Scientist: The target is a DUF6894 family protein from Phenylobacterium sp.: MARYYFHAENGRRVVDEQGSDYENDAAARHAALRLLCEMLPMMEQHLWRGRPARVLVTNAAQEEVFVLTVEATASDI

The starting nanobody, numbered sequentially along its chain, is: QVQLQESGGGSVQAGGSLKLSCAASGRTISDVVLGWFRQAPGQDREFVATITREGHILYADSVKGRFTISRDNAKNTGYLQMNSLKPEDTAVYYCAALIIDGGDISPDNNYWGQGTQVTVSS

Colleague: All structures and binding effects here are predicted, not measured.

Scientist: Is the nanobody variant R53K/L98F/I100T a weaker or stronger partner for the target?

Colleague: Neither, by prediction, so the start remains the reference. In CDR2, K53 touches target E38 without arginine's salt bridge. In CDR3, F98 shifts from target E38 and P41 to P41 and M42, while T100 keeps E38 and adds P41. Gains and losses may cancel.

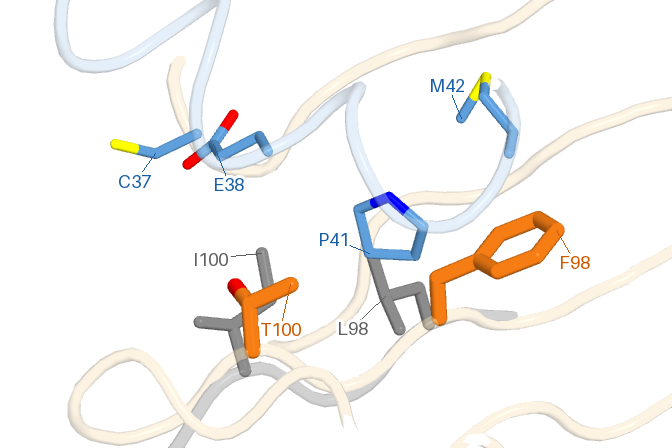
L98F/I100T near target E38, P41 and M42, with old side chains gray, new ones orange and target residues blue. Only one of the repeated predictions is pictured each time, with dashes for its possible hydrogen bonds; some don't hold up in repeat predictions, and the text doesn't count them.

Scientist: What is the expected effect of R53S/Y59K/I105Y?

Colleague: Binding is expected to diminish. In the reference, R53 pairs with target E38, CDR2's Y59 forms a backbone hydrogen bond with target V15, and CDR3's I105 touches target P41. The variant cannot be placed reliably, but serine's inability to form a salt bridge may contribute.

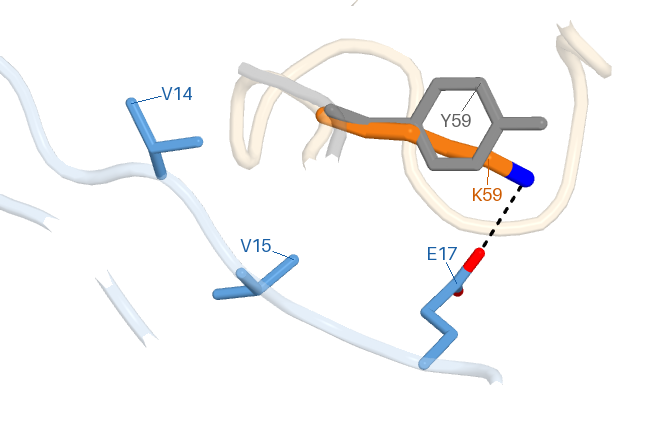
Y59K beside target V14, V15 and E17.

Scientist: In what direction, if any, would G55S/L58D/Y59Q in CDR2 move binding?

Colleague: Downward, in the prediction. G55 only grazes target Q18, and Y59 bonds through its backbone, but L58 nestles against target H7, V14, V15, L35 and M39. Burying aspartate in that largely hydrophobic patch is probably costly, though no dependable structure confirms it.

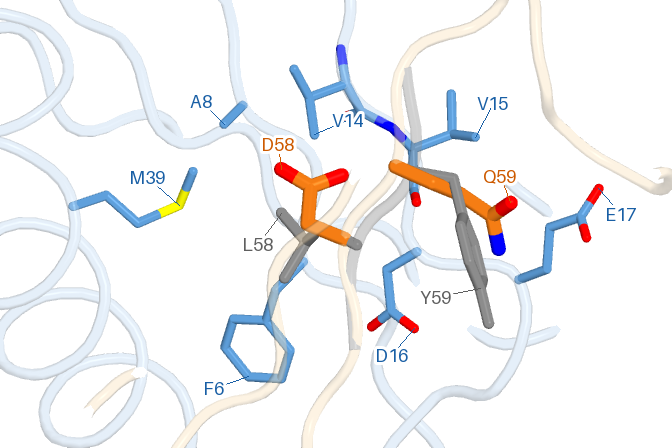
L58D/Y59Q laid onto the earlier pose, near target V14, V15 and M39.

Scientist: Does L58H/Y59F/I100L make the binder stick better?

Colleague: No, predicted binding is worse, and the arrangement is uncertain. Polar histidine may suit L58's hydrophobic surroundings poorly. However, Y59 also loses its hydroxyl and the side chain against target E38 changes shape, so the cause is not isolated.

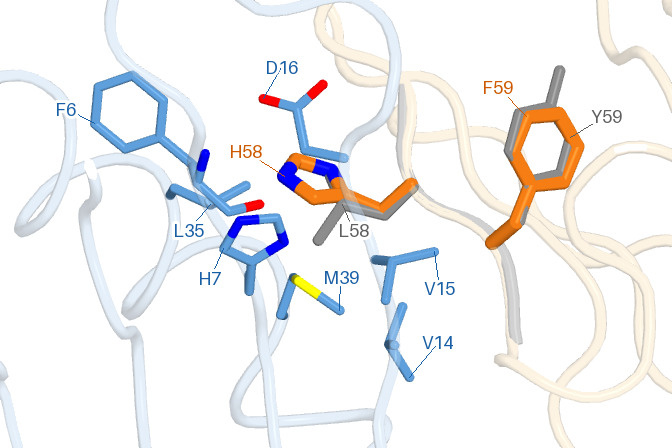
L58H/Y59F laid onto the earlier pose, near target V14, V15 and L35.

Scientist: Is the effect of H56R/L98F/I99L on affinity positive, negative or null?

Colleague: Positive, as computed, and this becomes the reference. In CDR2, H56 touches target F6 and hydrogen-bonds to Y22. The longer arginine keeps both, reaches target L35 and hydrogen-bonds to S20. F98 again lies against target P41 and M42, while CDR3's L99 makes no lasting contact. Since L98F also appears in a neutral trial, arginine is a plausible contributor, but it is not tested alone.

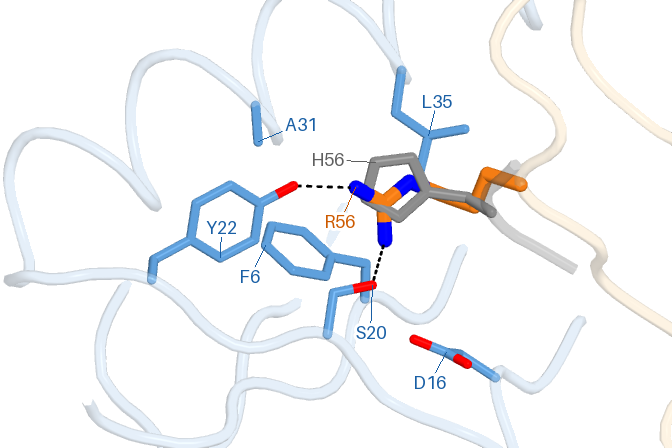
H56R among target F6, S20, Y22 and L35.

Scientist: Does I57K make a weaker or stronger partner?

Colleague: Stronger, the prediction says, and it is carried forward. Either side chain at this CDR2 position only brushes target V15 and D16, but neighbouring binder R56 gains a salt bridge to D16. The benefit may be indirect, or reflect extra positive charge near an acidic loop.

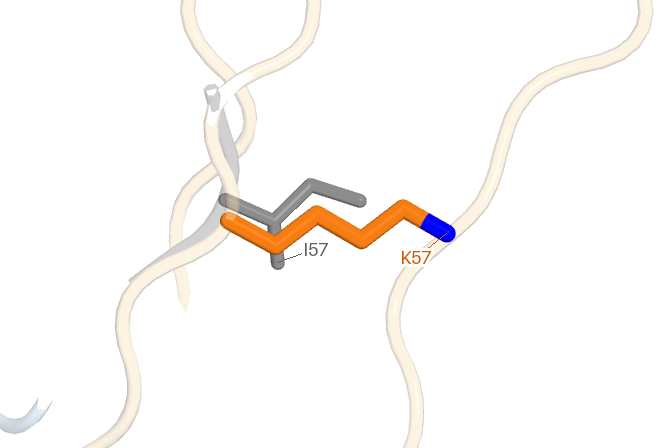
I57K, with no target residue close enough to draw.

Scientist: What should I expect from L58F?

Colleague: Sharply diminished binding is predicted, with no trustworthy placement. Leucine fits against target H7, V14, V15 and L35. Phenylalanine is also hydrophobic, so this single change suggests that size and shape matter, with too little room for a rigid ring.

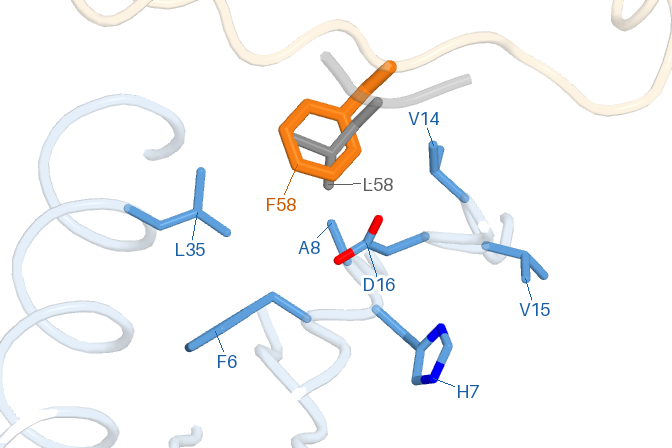
L58F among target H7, V14, V15 and L35.

Scientist: Which way would R56Y/K57Q/I100Y move binding?

Colleague: Far downward, as modelled. Two positive charges disappear near target D16, including its salt-bridge partner, and a bulky ring replaces I100 against target E38 and P41. Either could hurt, but the new contacts are unresolved.

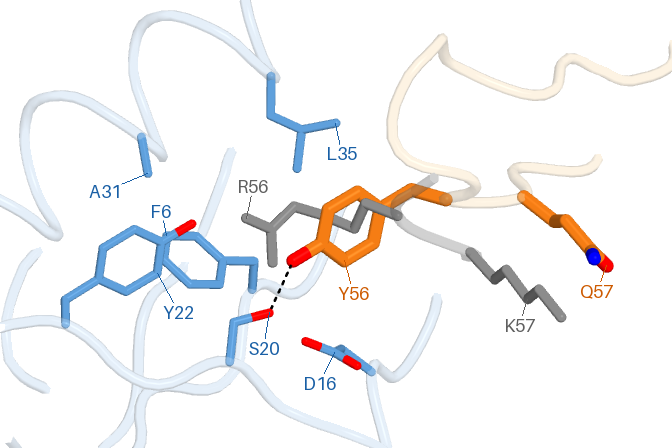
R56Y/K57Q near target D16, S20 and Y22.

Scientist: Does D104T help the binder stick?

Colleague: No, computed binding is much worse. Neither aspartate nor threonine at this CDR3 position holds a steady contact with the target, so the contacts do not explain the loss.

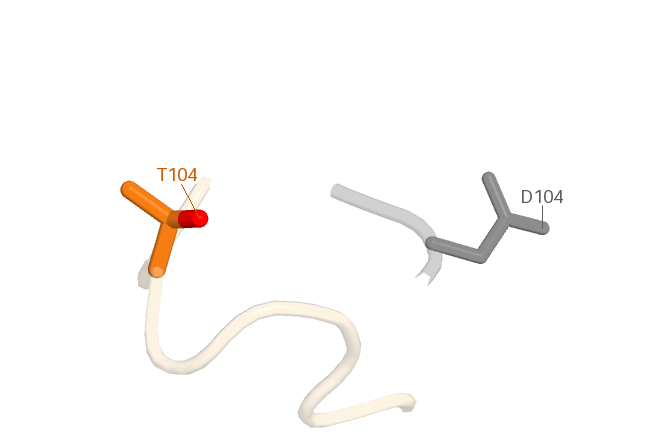
D104T, with the old binder laid onto the new pose and no target residue nearby.

Scientist: Is G103D positive, negative or null for affinity?

Colleague: Roughly null in the prediction, so the reference stays. This CDR3 position has no persistent target contact before or after, which is consistent with its tolerating a charge.

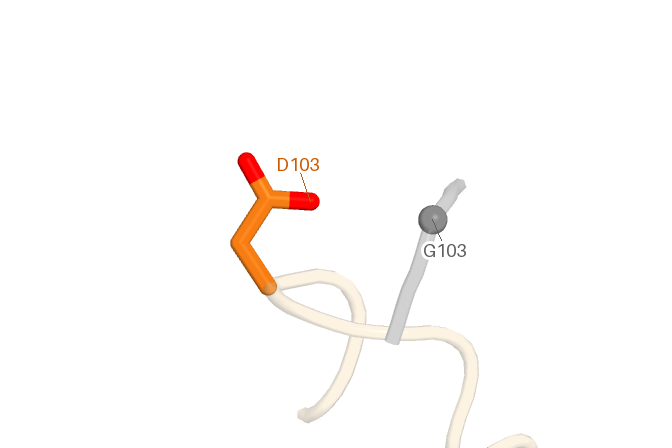
G103D, with the old binder laid onto the new pose and no target residue in range.

Scientist: Is F98Q/I100L/N110A, all in CDR3, a weaker or stronger partner?

Colleague: Much weaker, by prediction, and its position on the target is unclear. In the reference, F98 covers target P41 and M42, I100 touches E38 and P41, and N110 skims P41. Replacing the aromatic ring with a polar amide may sacrifice hydrophobic packing, although the other changes could contribute.

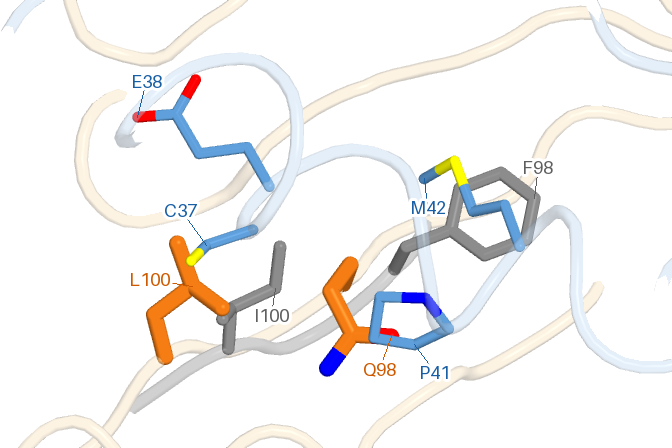
F98Q/I100L near target E38, P41 and M42.

Scientist: What effect is expected from I100V/I105Y/N110G?

Colleague: It is expected to enhance binding, and becomes the reference. The smaller V100 keeps target E38 but releases P41. Position 105 has no stable contact either way, and G110 drops asparagine's faint touch on P41. Elsewhere, binder N109 meets target Q45, while framework D61 loses its backbone hydrogen bond to target R13. CDR3 may settle differently, but no single change can take the credit.

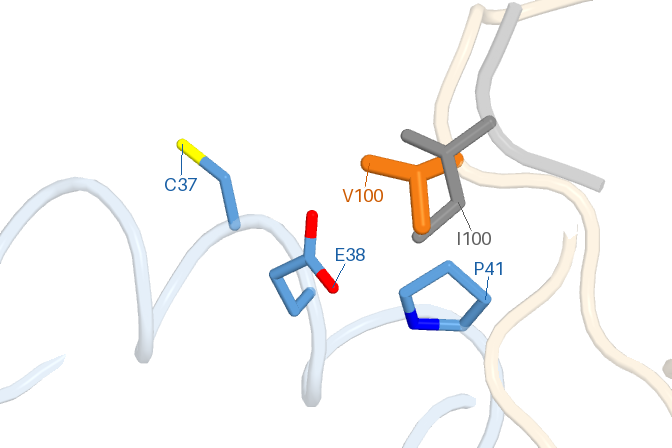
I100V beside target C37, E38 and P41.

Scientist: In what direction would V33H/R56Y/F98K take binding?

Colleague: Steeply downward, as computed, with no reliable complex. In the reference, CDR1's V33 touches target E38, R56 bonds to target D16, S20 and Y22, and F98 rests on target P41 and M42. Tyrosine probably cannot reproduce arginine's network, and lysine brings charge to a nonpolar patch.

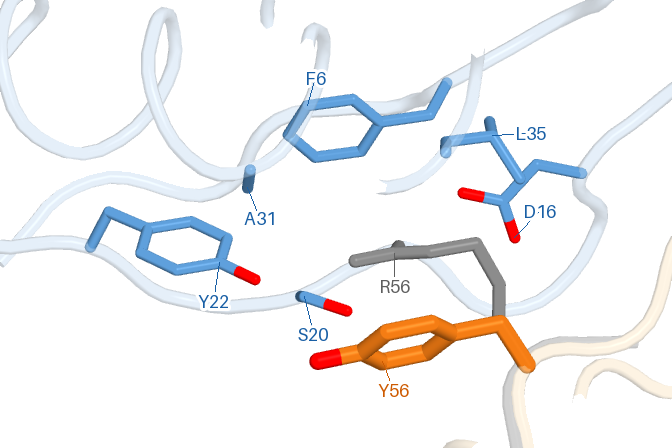
R56Y laid onto the earlier pose, near target D16, S20 and Y22.

Scientist: Does R53E/Y59I/N109Y make it stick better?

Colleague: No, predicted binding is far worse. Glutamate replaces the arginine paired with target E38, plausibly turning attraction into repulsion. The side chains of Y59, against target E17, and CDR3's N109, against target Q45, change too, and without a credible structure their shares are unknown.

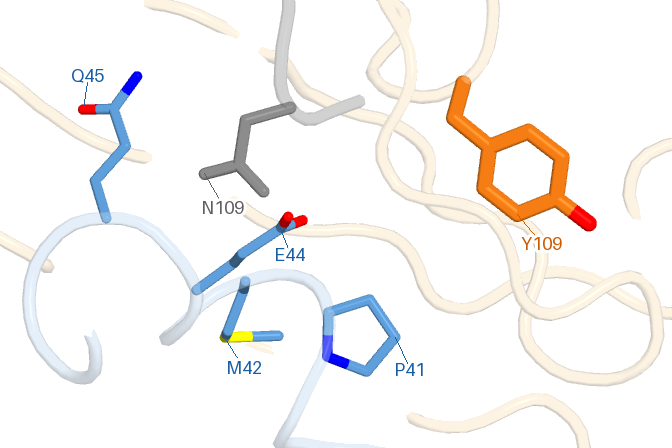
N109Y laid onto the earlier pose, near target P41, E44 and Q45.

Scientist: Is the effect of V32I/G103D/S106D positive, negative or null?

Colleague: About null for modelled affinity, and the reference stands. Position 32 in CDR1 and positions 103 and 106 in CDR3 make no sustained target contact in either version, which may explain the tolerance.

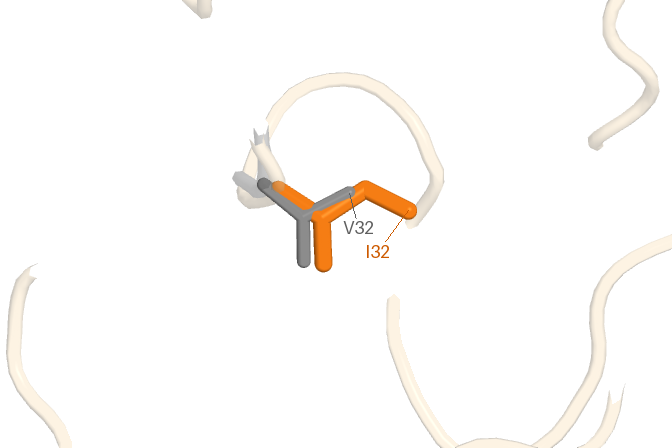
V32I, with no target residue near enough to show.

Scientist: Does S106D alone give a weaker or stronger partner?

Colleague: Apparently neither, by prediction, so it is not kept. Neither serine nor aspartate engages the target steadily. Binder N109 loses its contact with target Q45, suggesting that this contact contributes little.

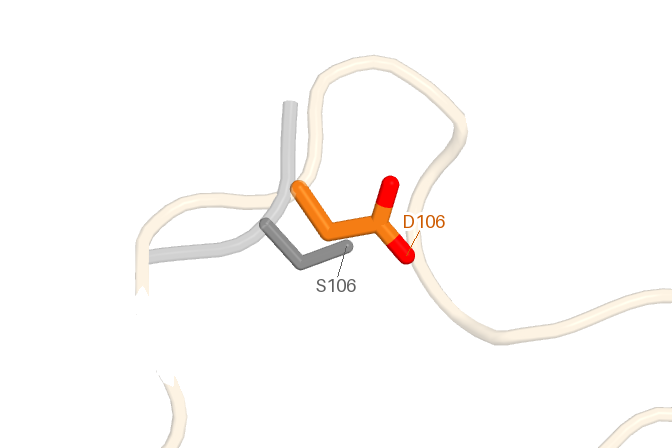
S106D, with no target residue within drawing distance.

Scientist: What is T50Y expected to do?

Colleague: It is expected to diminish binding greatly. The small T50 in CDR2 sits against target M42. Tyrosine probably overcrowds that spot, though the variant has no convincing placement to show a clash.

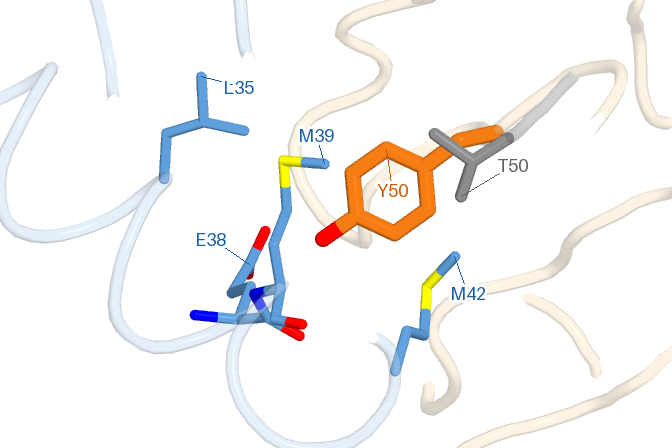
T50Y near target L35, E38, M39 and M42.

Scientist: Where would E54N/L58R/F98H move binding?

Colleague: Far downward, in the prediction. E54N removes the CDR2 charge that pairs with target R34, L58R puts charge against target V14, V15 and L35, and F98H offers target P41 and M42 a more polar ring. All are plausible costs, but the resulting geometry is uncertain.

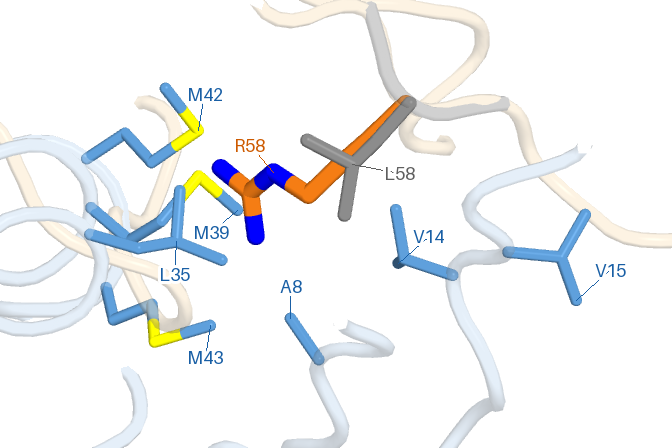
L58R laid onto the earlier pose, near target V14, V15, L35 and M39.

Scientist: Which design is best overall?

Colleague: The one carrying H56R/I57K/L98F/I99L/I100V/I105Y/N110G. It is predicted to bind far better than the start, with moderate confidence in its interface. Its sequence is: QVQLQESGGGSVQAGGSLKLSCAASGRTISDVVLGWFRQAPGQDREFVATITREGRKLYADSVKGRFTISRDNAKNTGYLQMNSLKPEDTAVYYCAAFLVDGGDYSPDNGYWGQGTQVTVSS

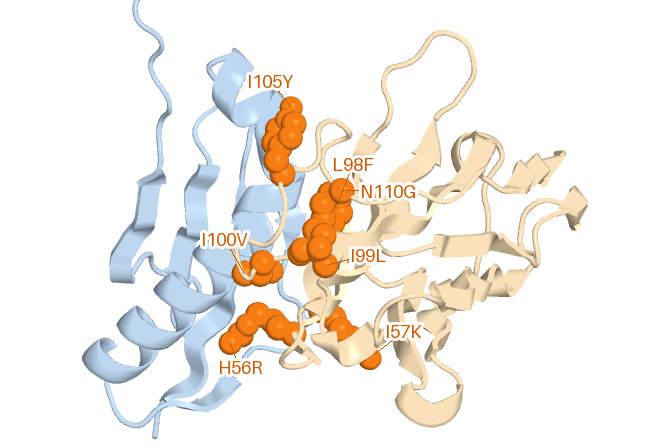
The final complex, with the target pale blue, the binder pale orange and side chains that differ from the start as orange spheres.

Scientist: What does this target want from a binder?

Colleague: The predictions favor an interface led by CDR2. They favor arginine at 56 to reach target D16, S20 and Y22, lysine beside it at 57, and leucine at 58 against target V14, V15 and L35. Binder Y59 supplies a backbone bond to target V15, while R53 and E54 complement E38 and R34 on the target's helix. Nearby, the favored design has a small T50 against target M42, an aromatic F98 over target P41 and M42, and compact valines at 33 and 100 against target E38.

Single changes support K57 and argue against F58, Y50 and, for unexplained reasons, T104. The other preferences rest on contacts and combined changes, so they are less certain. With that caution, the predictions favor keeping the positive charges at 53 and 56, and avoiding polar or charged side chains at 58 and 98.